The starting design is a 116-residue nanobody (VHH) modelled against an AlpA family transcriptional regulator from Zoogloeaceae, whose sequence here may be just one domain. All structures and binding effects come from calculation, with no measurement behind them. Residues are numbered sequentially along each chain, without an antibody numbering scheme.

Target: MAGNAEIACPPPQHPHQTPRPERFIRVGEVSSMVGLGKTTIYKYVSTNAFPAPVAIGGNRVAWLESEVLNWMRERVAARQS

Starting design: QVQLVESGGGLVQPGGRLRLSCAASGFTAPILMRQWYRQSPGTERELVAAIIMENGEPDYGDSVKGRFTISRDNAKTTVYLEMNSLKPEDTATYYCSALAKGNEYWGRGTQVTVSS

Predicted starting complex, target first:
């Protein structure tokens, strides 16, 4: 598959790769990934326009990375409307 | 139920200062961000300041940057807006809001009038 920069192994493999472990990511990383300011992200959460974070203790919140990536895919899919 | 109550508004001369407070009660879900908006008659609401509740990071509208400061108390139930170098253009009803997953809560507003 194109785009797999971490392939250290010699031969190309079946397109299935070991899934990356799920990650919780903080708003700074989310902001970098989606190109939105931090306050815009929280505004979108309040209007159900962006995945909600989960509490991870001590008043900290984080996003599941796959949910952010899925939101990005949905935005791409909707652009032809 | 969540309630937001603003206080501290009033009449002040140009160049003066004022501090607004927004007391919150009845939270049942994490509040992600608190904000101050303002609105003059016949205009749309304008974002004045925001604070990310997790870490206290502030953000400001361009027209107030450098003059206004948003902050919160240690218990994170009250948010403040310190307003310095007030101008007649700052005259408005000031509203606080709280953003949660799928919900936005608003106070009833407090009037700030900057006039000689």

The binder sits mainly against a target helix. L32 and M33 of CDR1 and I52 of CDR2 surround the target's Y42. In CDR3, G102 and N103 make backbone hydrogen bonds to the target's V45 and S46. The binder's E54, E57 and E104 form salt bridges with the target's R26, K38 and K43, respectively. Each step makes substitutions in the baseline, the best design so far, and is compared with it.

Step 1, D59L in CDR2, is predicted to bind worse. The binder's D59 only grazes the target's T39, yet with leucine there the complex cannot be placed reliably. So light a contact explains little, though aspartate may suit the threonine hydroxyl better than a hydrocarbon does. D59 stays.

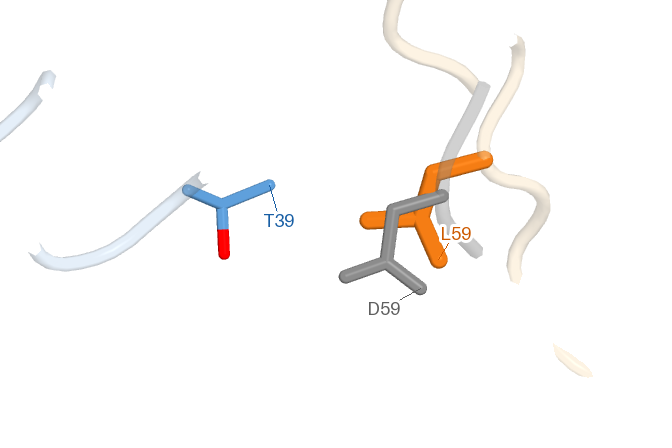
D59L beside the target's T39, with the old side chain gray, the new one orange and target residues blue. These views use one predicted model apiece and draw its polar contacts as dashes; a bond that most other predictions lack is treated as absent in the text.

Step 2 combines E54K in CDR2 with N103R in CDR3, and predicted binding is far weaker. E54 pairs with the target's R26, lies against R60 and hydrogen-bonds to the V61 backbone, while N103 bonds to the S46 backbone. The variant has no dependable binding mode. A lysine beside two arginines is a plausible cause, but N103R may contribute. Both are dropped.

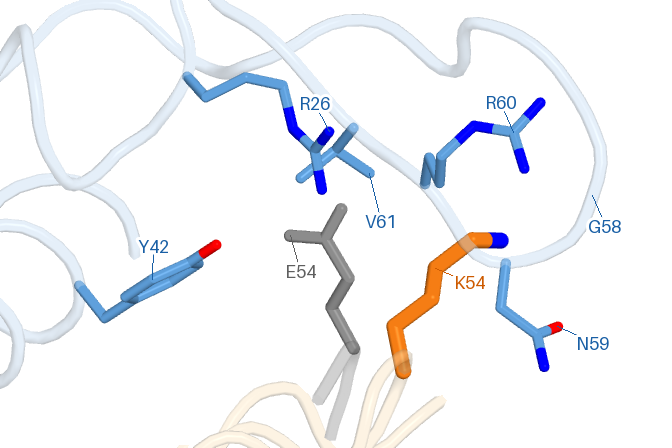
E54K with the target's R26, Y42 and G58 through V61.

Step 3, E54Q with N103T, comes out far behind in the prediction, again with an uncertain placement. Glutamine keeps the shape of E54 but cannot form a salt bridge with the target's R26, which suggests that the charge matters. Branched threonine could also disturb the backbone bond to the target's S46. Neither is kept.

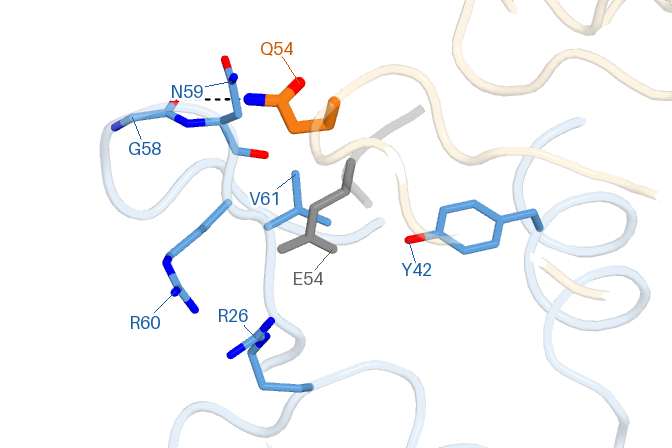
E54Q with the target's R26, Y42 and G58 through V61.

In step 4, G102L with N103G is disfavored by the calculation and discarded. The original CDR3 pair meets the target's V45 and S46 backbone to backbone, whereas the variant's position is unresolved. Glycine can adopt backbone angles that leucine resists, so moving it along by one residue may spoil the loop's shape.

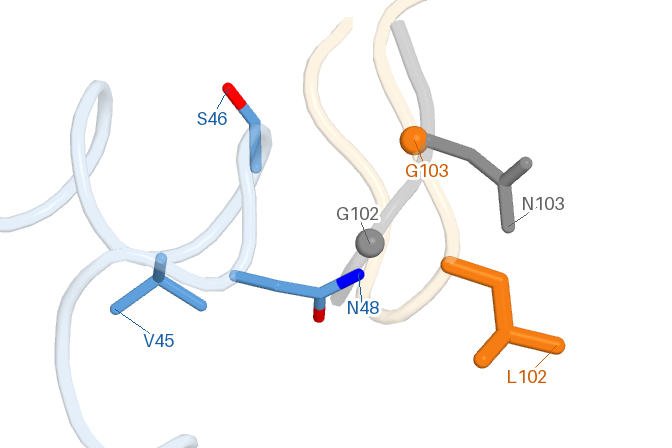
G102L and N103G laid onto the earlier design's pose, near the target's V45, S46 and N48.

Step 5 makes I52Y and E57D in CDR2, and the result is expected to be a much weaker binder. I52 fits against the target's K38 and Y42, and E57 pairs with K38. No trustworthy arrangement emerges for the variant. Tyrosine may crowd the site, or the shorter acid may fit less well. The baseline stands.

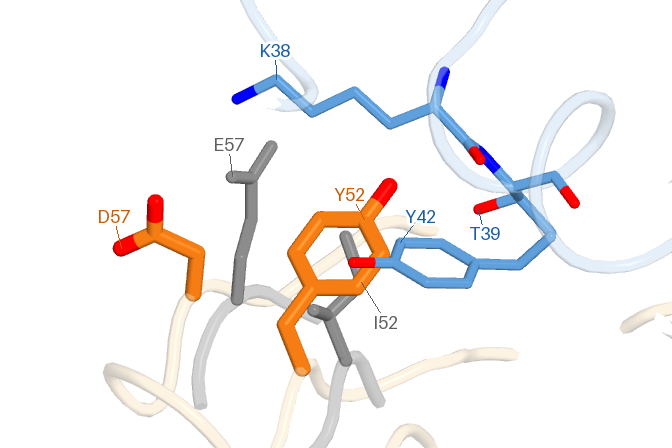
I52Y and E57D with the target's K38, T39 and Y42.

Step 6, A50L in CDR2, leaves predicted binding about the same. Alanine just brushes the target's T39, while leucine rests against it. There seems to be room for a larger aliphatic side chain but no clear reward, so A50 remains.

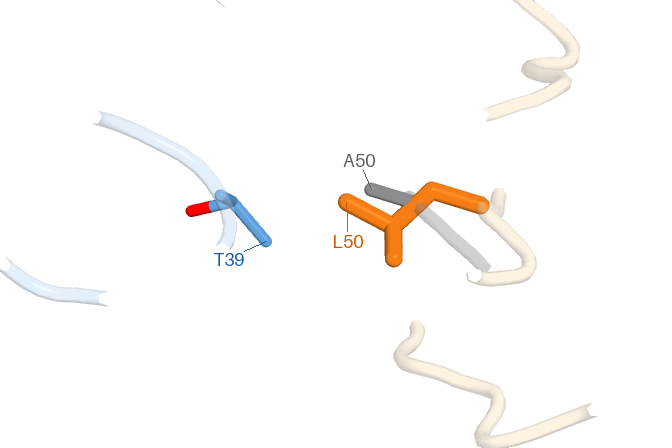
A50L next to the target's T39.

Step 7, K101V in CDR3, is predicted to bind better. Lysine lies against the target's A52, whereas valine only skims P53, and the binder's L99 loses its contact with the target's K43. These contacts do not explain the gain. A compact, uncharged side chain may simply suit this nonpolar patch on an otherwise basic surface. K101V enters the baseline.

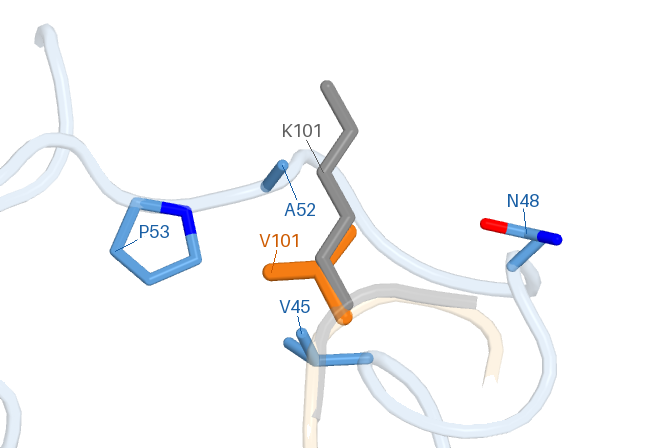
K101V with the target's V45, N48, A52 and P53.

Step 8 pairs N55E in CDR2 with L99G in CDR3 and is strongly favored by the calculation. N55 has no steady target contact, but E55 forms a salt bridge with the target's K38. L99 leans on the target's Y42 and S46, while glycine hardly reaches S46, and the binder's E104 gains contact with the target's T47. The added acid may help, and losing the leucine may let CDR3 settle against the helix, but their shares cannot be separated. Both are carried forward.

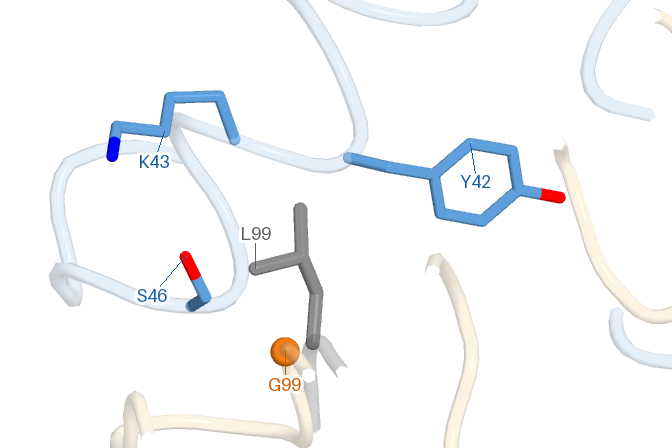
L99G with the target's Y42, K43 and S46.

With A100W in CDR3, step 9, predicted binding is weaker. Tryptophan makes only the same glancing contact with the target's V45 and S46 as alanine. Elsewhere, the binder's E54 loses touch with the target's N59, and E104 with T47. The large ring apparently shifts the fit without adding useful surface, and it is set aside.

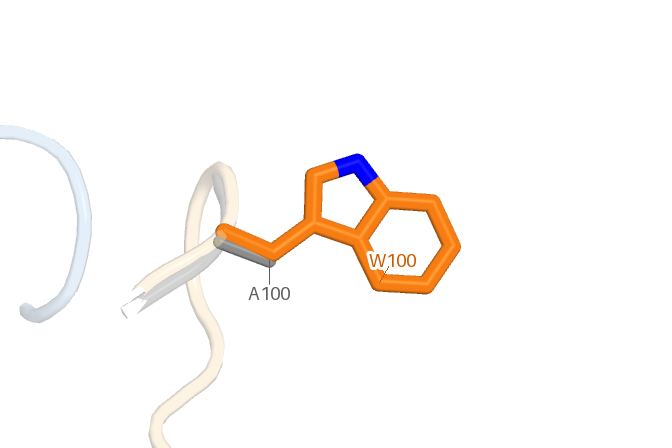
A100W, with no target residue close enough to be drawn.

Step 10, E54R alone, comes out behind in the prediction. Arginine still lies along the target's N59 and R60, and it hydrogen-bonds to the backbone of G58 in place of V61. However, the salt bridge with R26 gives way to a positive charge near both R26 and R60, and the binder's E55 loses its bridge to the target's K38. This isolated substitution supports a preference for an acid here, so E54 stays.

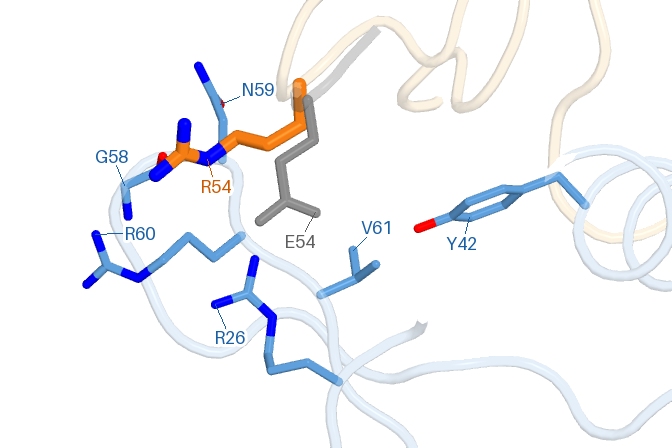
E54R with the target's R26, Y42 and G58 through V61.

Step 11, E54V with V101K, is predicted to bind far worse, and the model cannot settle on a placement. Valine cannot reproduce the bonds from E54 to the target's R26 and V61. Lysine reverses step 7, replacing a valine that in this baseline nestles against the target's V45 and A52. Both substitutions probably cost something, and neither is retained.

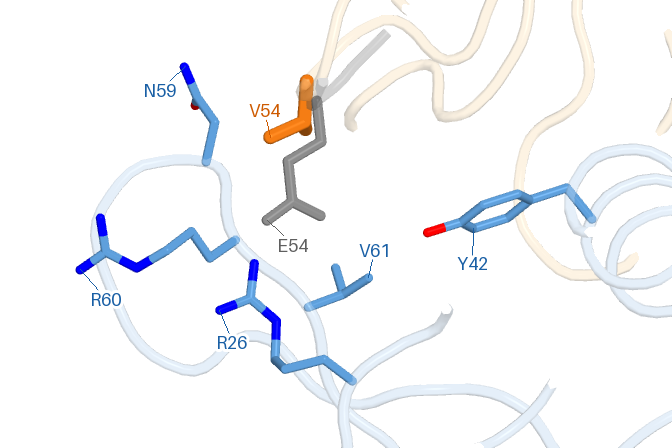
E54V laid onto the earlier design's pose, with the target's R26, Y42, N59, R60 and V61.

Step 12 introduces P30R in CDR1 and A100Q in CDR3, giving what is expected to be a stronger binder. P30 has no lasting target contact, whereas R30 hydrogen-bonds to the backbone of the target's N59 and lies against N59 and V61. Q100, like alanine, only brushes the target's V45 and S46. The contacts point toward arginine's long reach, although neither substitution is tested alone. Both join the baseline.

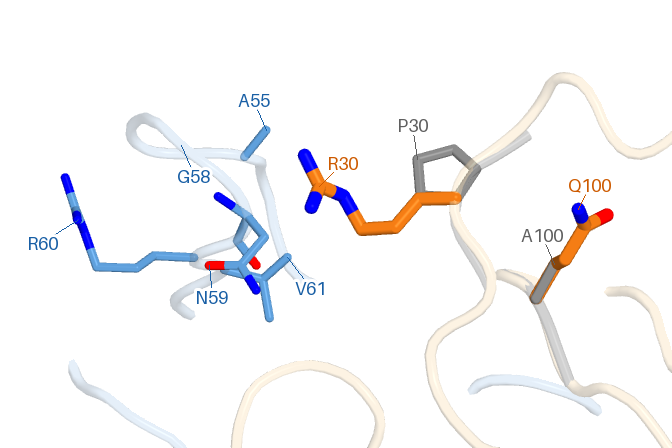
P30R and A100Q, with the target's A55 and G58 through V61.

Step 13, N103D, makes no appreciable difference to the prediction. Both residues bond to the target's S46 backbone to backbone, an interaction that probably tolerates this similarly shaped side chain. N103 is retained.

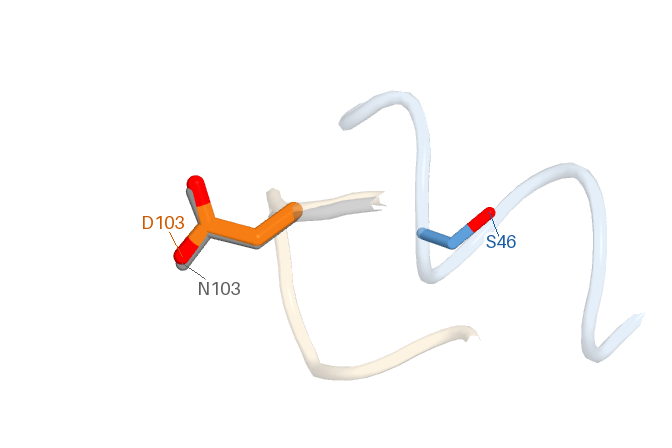
N103D beside the target's S46.

For step 14, L32G in CDR1 with E104L in CDR3, predicted binding is much weaker and the binder's position becomes uncertain. L32 spans the target's Y42 and V61. E104 pairs with the target's K43, hydrogen-bonds to S46 and touches T47. Glycine removes the nonpolar side chain at one site and leucine removes the polar head at the other, so either could be responsible. The baseline is unchanged.

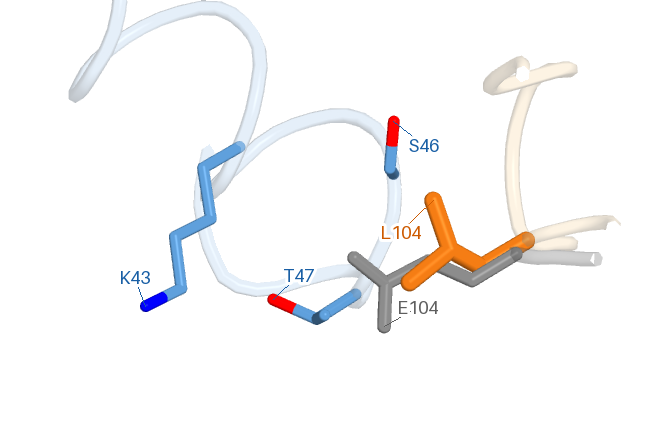
E104L with the target's K43, S46 and T47.

Step 15, L32A with E57D, is strongly disfavored by the calculation. A32 still meets the target's Y42 but no longer reaches V61. D57 keeps the salt bridge to the target's K38 but lacks glutamate's close fit along that side chain. Length appears to matter at one or both positions, and the pair is dropped.

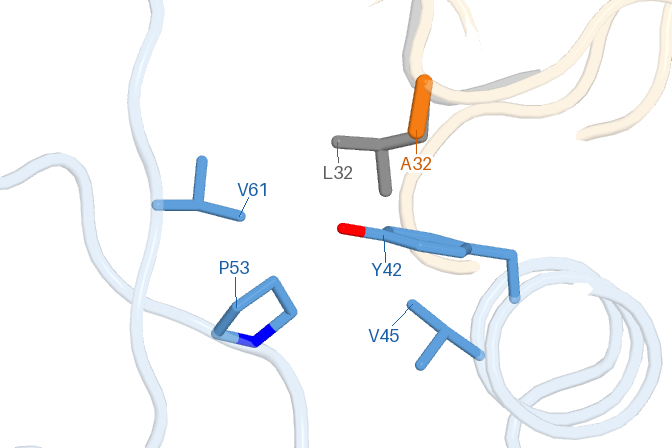
L32A with the target's Y42, V45, P53 and V61.

Step 16, A50F with G99L, comes out far behind in the prediction. Phenylalanine scarcely meets the target's T39, which alanine contacts in this baseline, while L99 returns to the target's Y42 and S46. The binder's L32 gains contact with P53, and G102 a backbone bond to S46. But R30 no longer lies against the target's N59, and both M33 and framework residue Y37 lose the target's K43. The added bulk seems to shift the binder out of its seat, and neither substitution is kept.

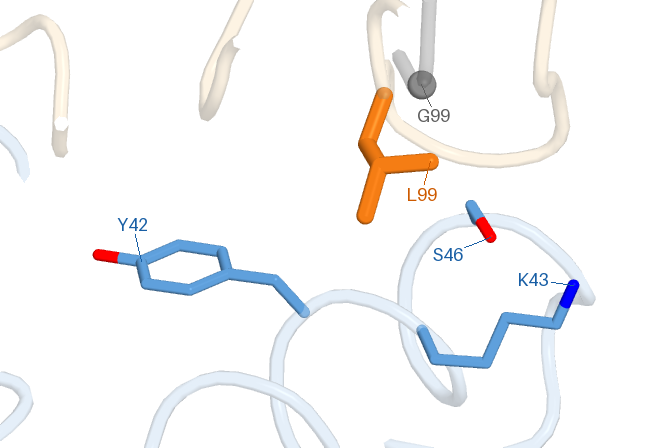
G99L with the target's Y42, K43 and S46.

The best design is the one from step 12, carrying P30R, N55E, L99G, A100Q and K101V. It is predicted to bind far better than the start, with a confidently modelled interface.

Final design: QVQLVESGGGLVQPGGRLRLSCAASGFTARILMRQWYRQSPGTERELVAAIIMEEGEPDYGDSVKGRFTISRDNAKTTVYLEMNSLKPEDTATYYCSAGQVGNEYWGRGTQVTVSS

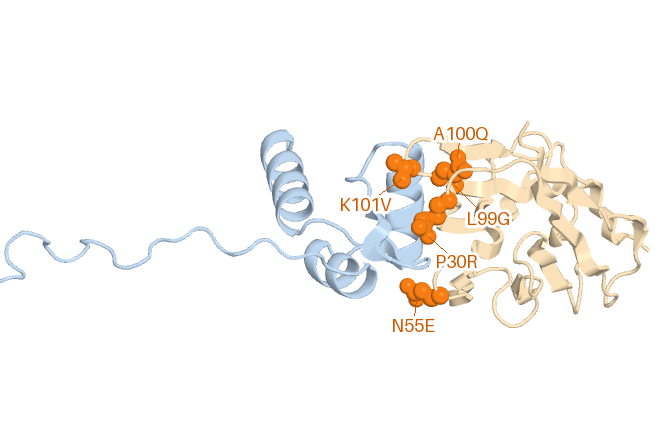
The whole final complex, with the target pale blue, the binder pale orange and side chains that differ from the start as orange spheres.

For this target, the predictions favor acids facing its basic residues: the binder's E54 at R26, E55 and E57 at K38, and E104 at K43. The case for E54 is the most direct, since the other acids change only in paired substitutions. Within that charged rim, the binder's L32, M33 and I52 provide medium-sized nonpolar side chains around the target's Y42. The binder's D59 and Y37 hydrogen-bond to the target's T39 and K43, and R30 reaches the backbone of the target's N59, so a positive charge can be accommodated there.

In CDR3, the favored arrangement has glycine at 99, a compact valine at 101 against the target's V45 and A52, and G102 with asparagine or aspartate at 103 bonding to the backbone of V45 and S46. The predictions argue against losing the acid at binder position 54 or putting leucine at 59, lysine at 101 or tryptophan at 100. Less certainly, because these changes come in pairs, they also discourage shortening L32 or E57, making 104 nonpolar, placing aromatic rings at 50 or 52, and putting leucine at 99 or 102.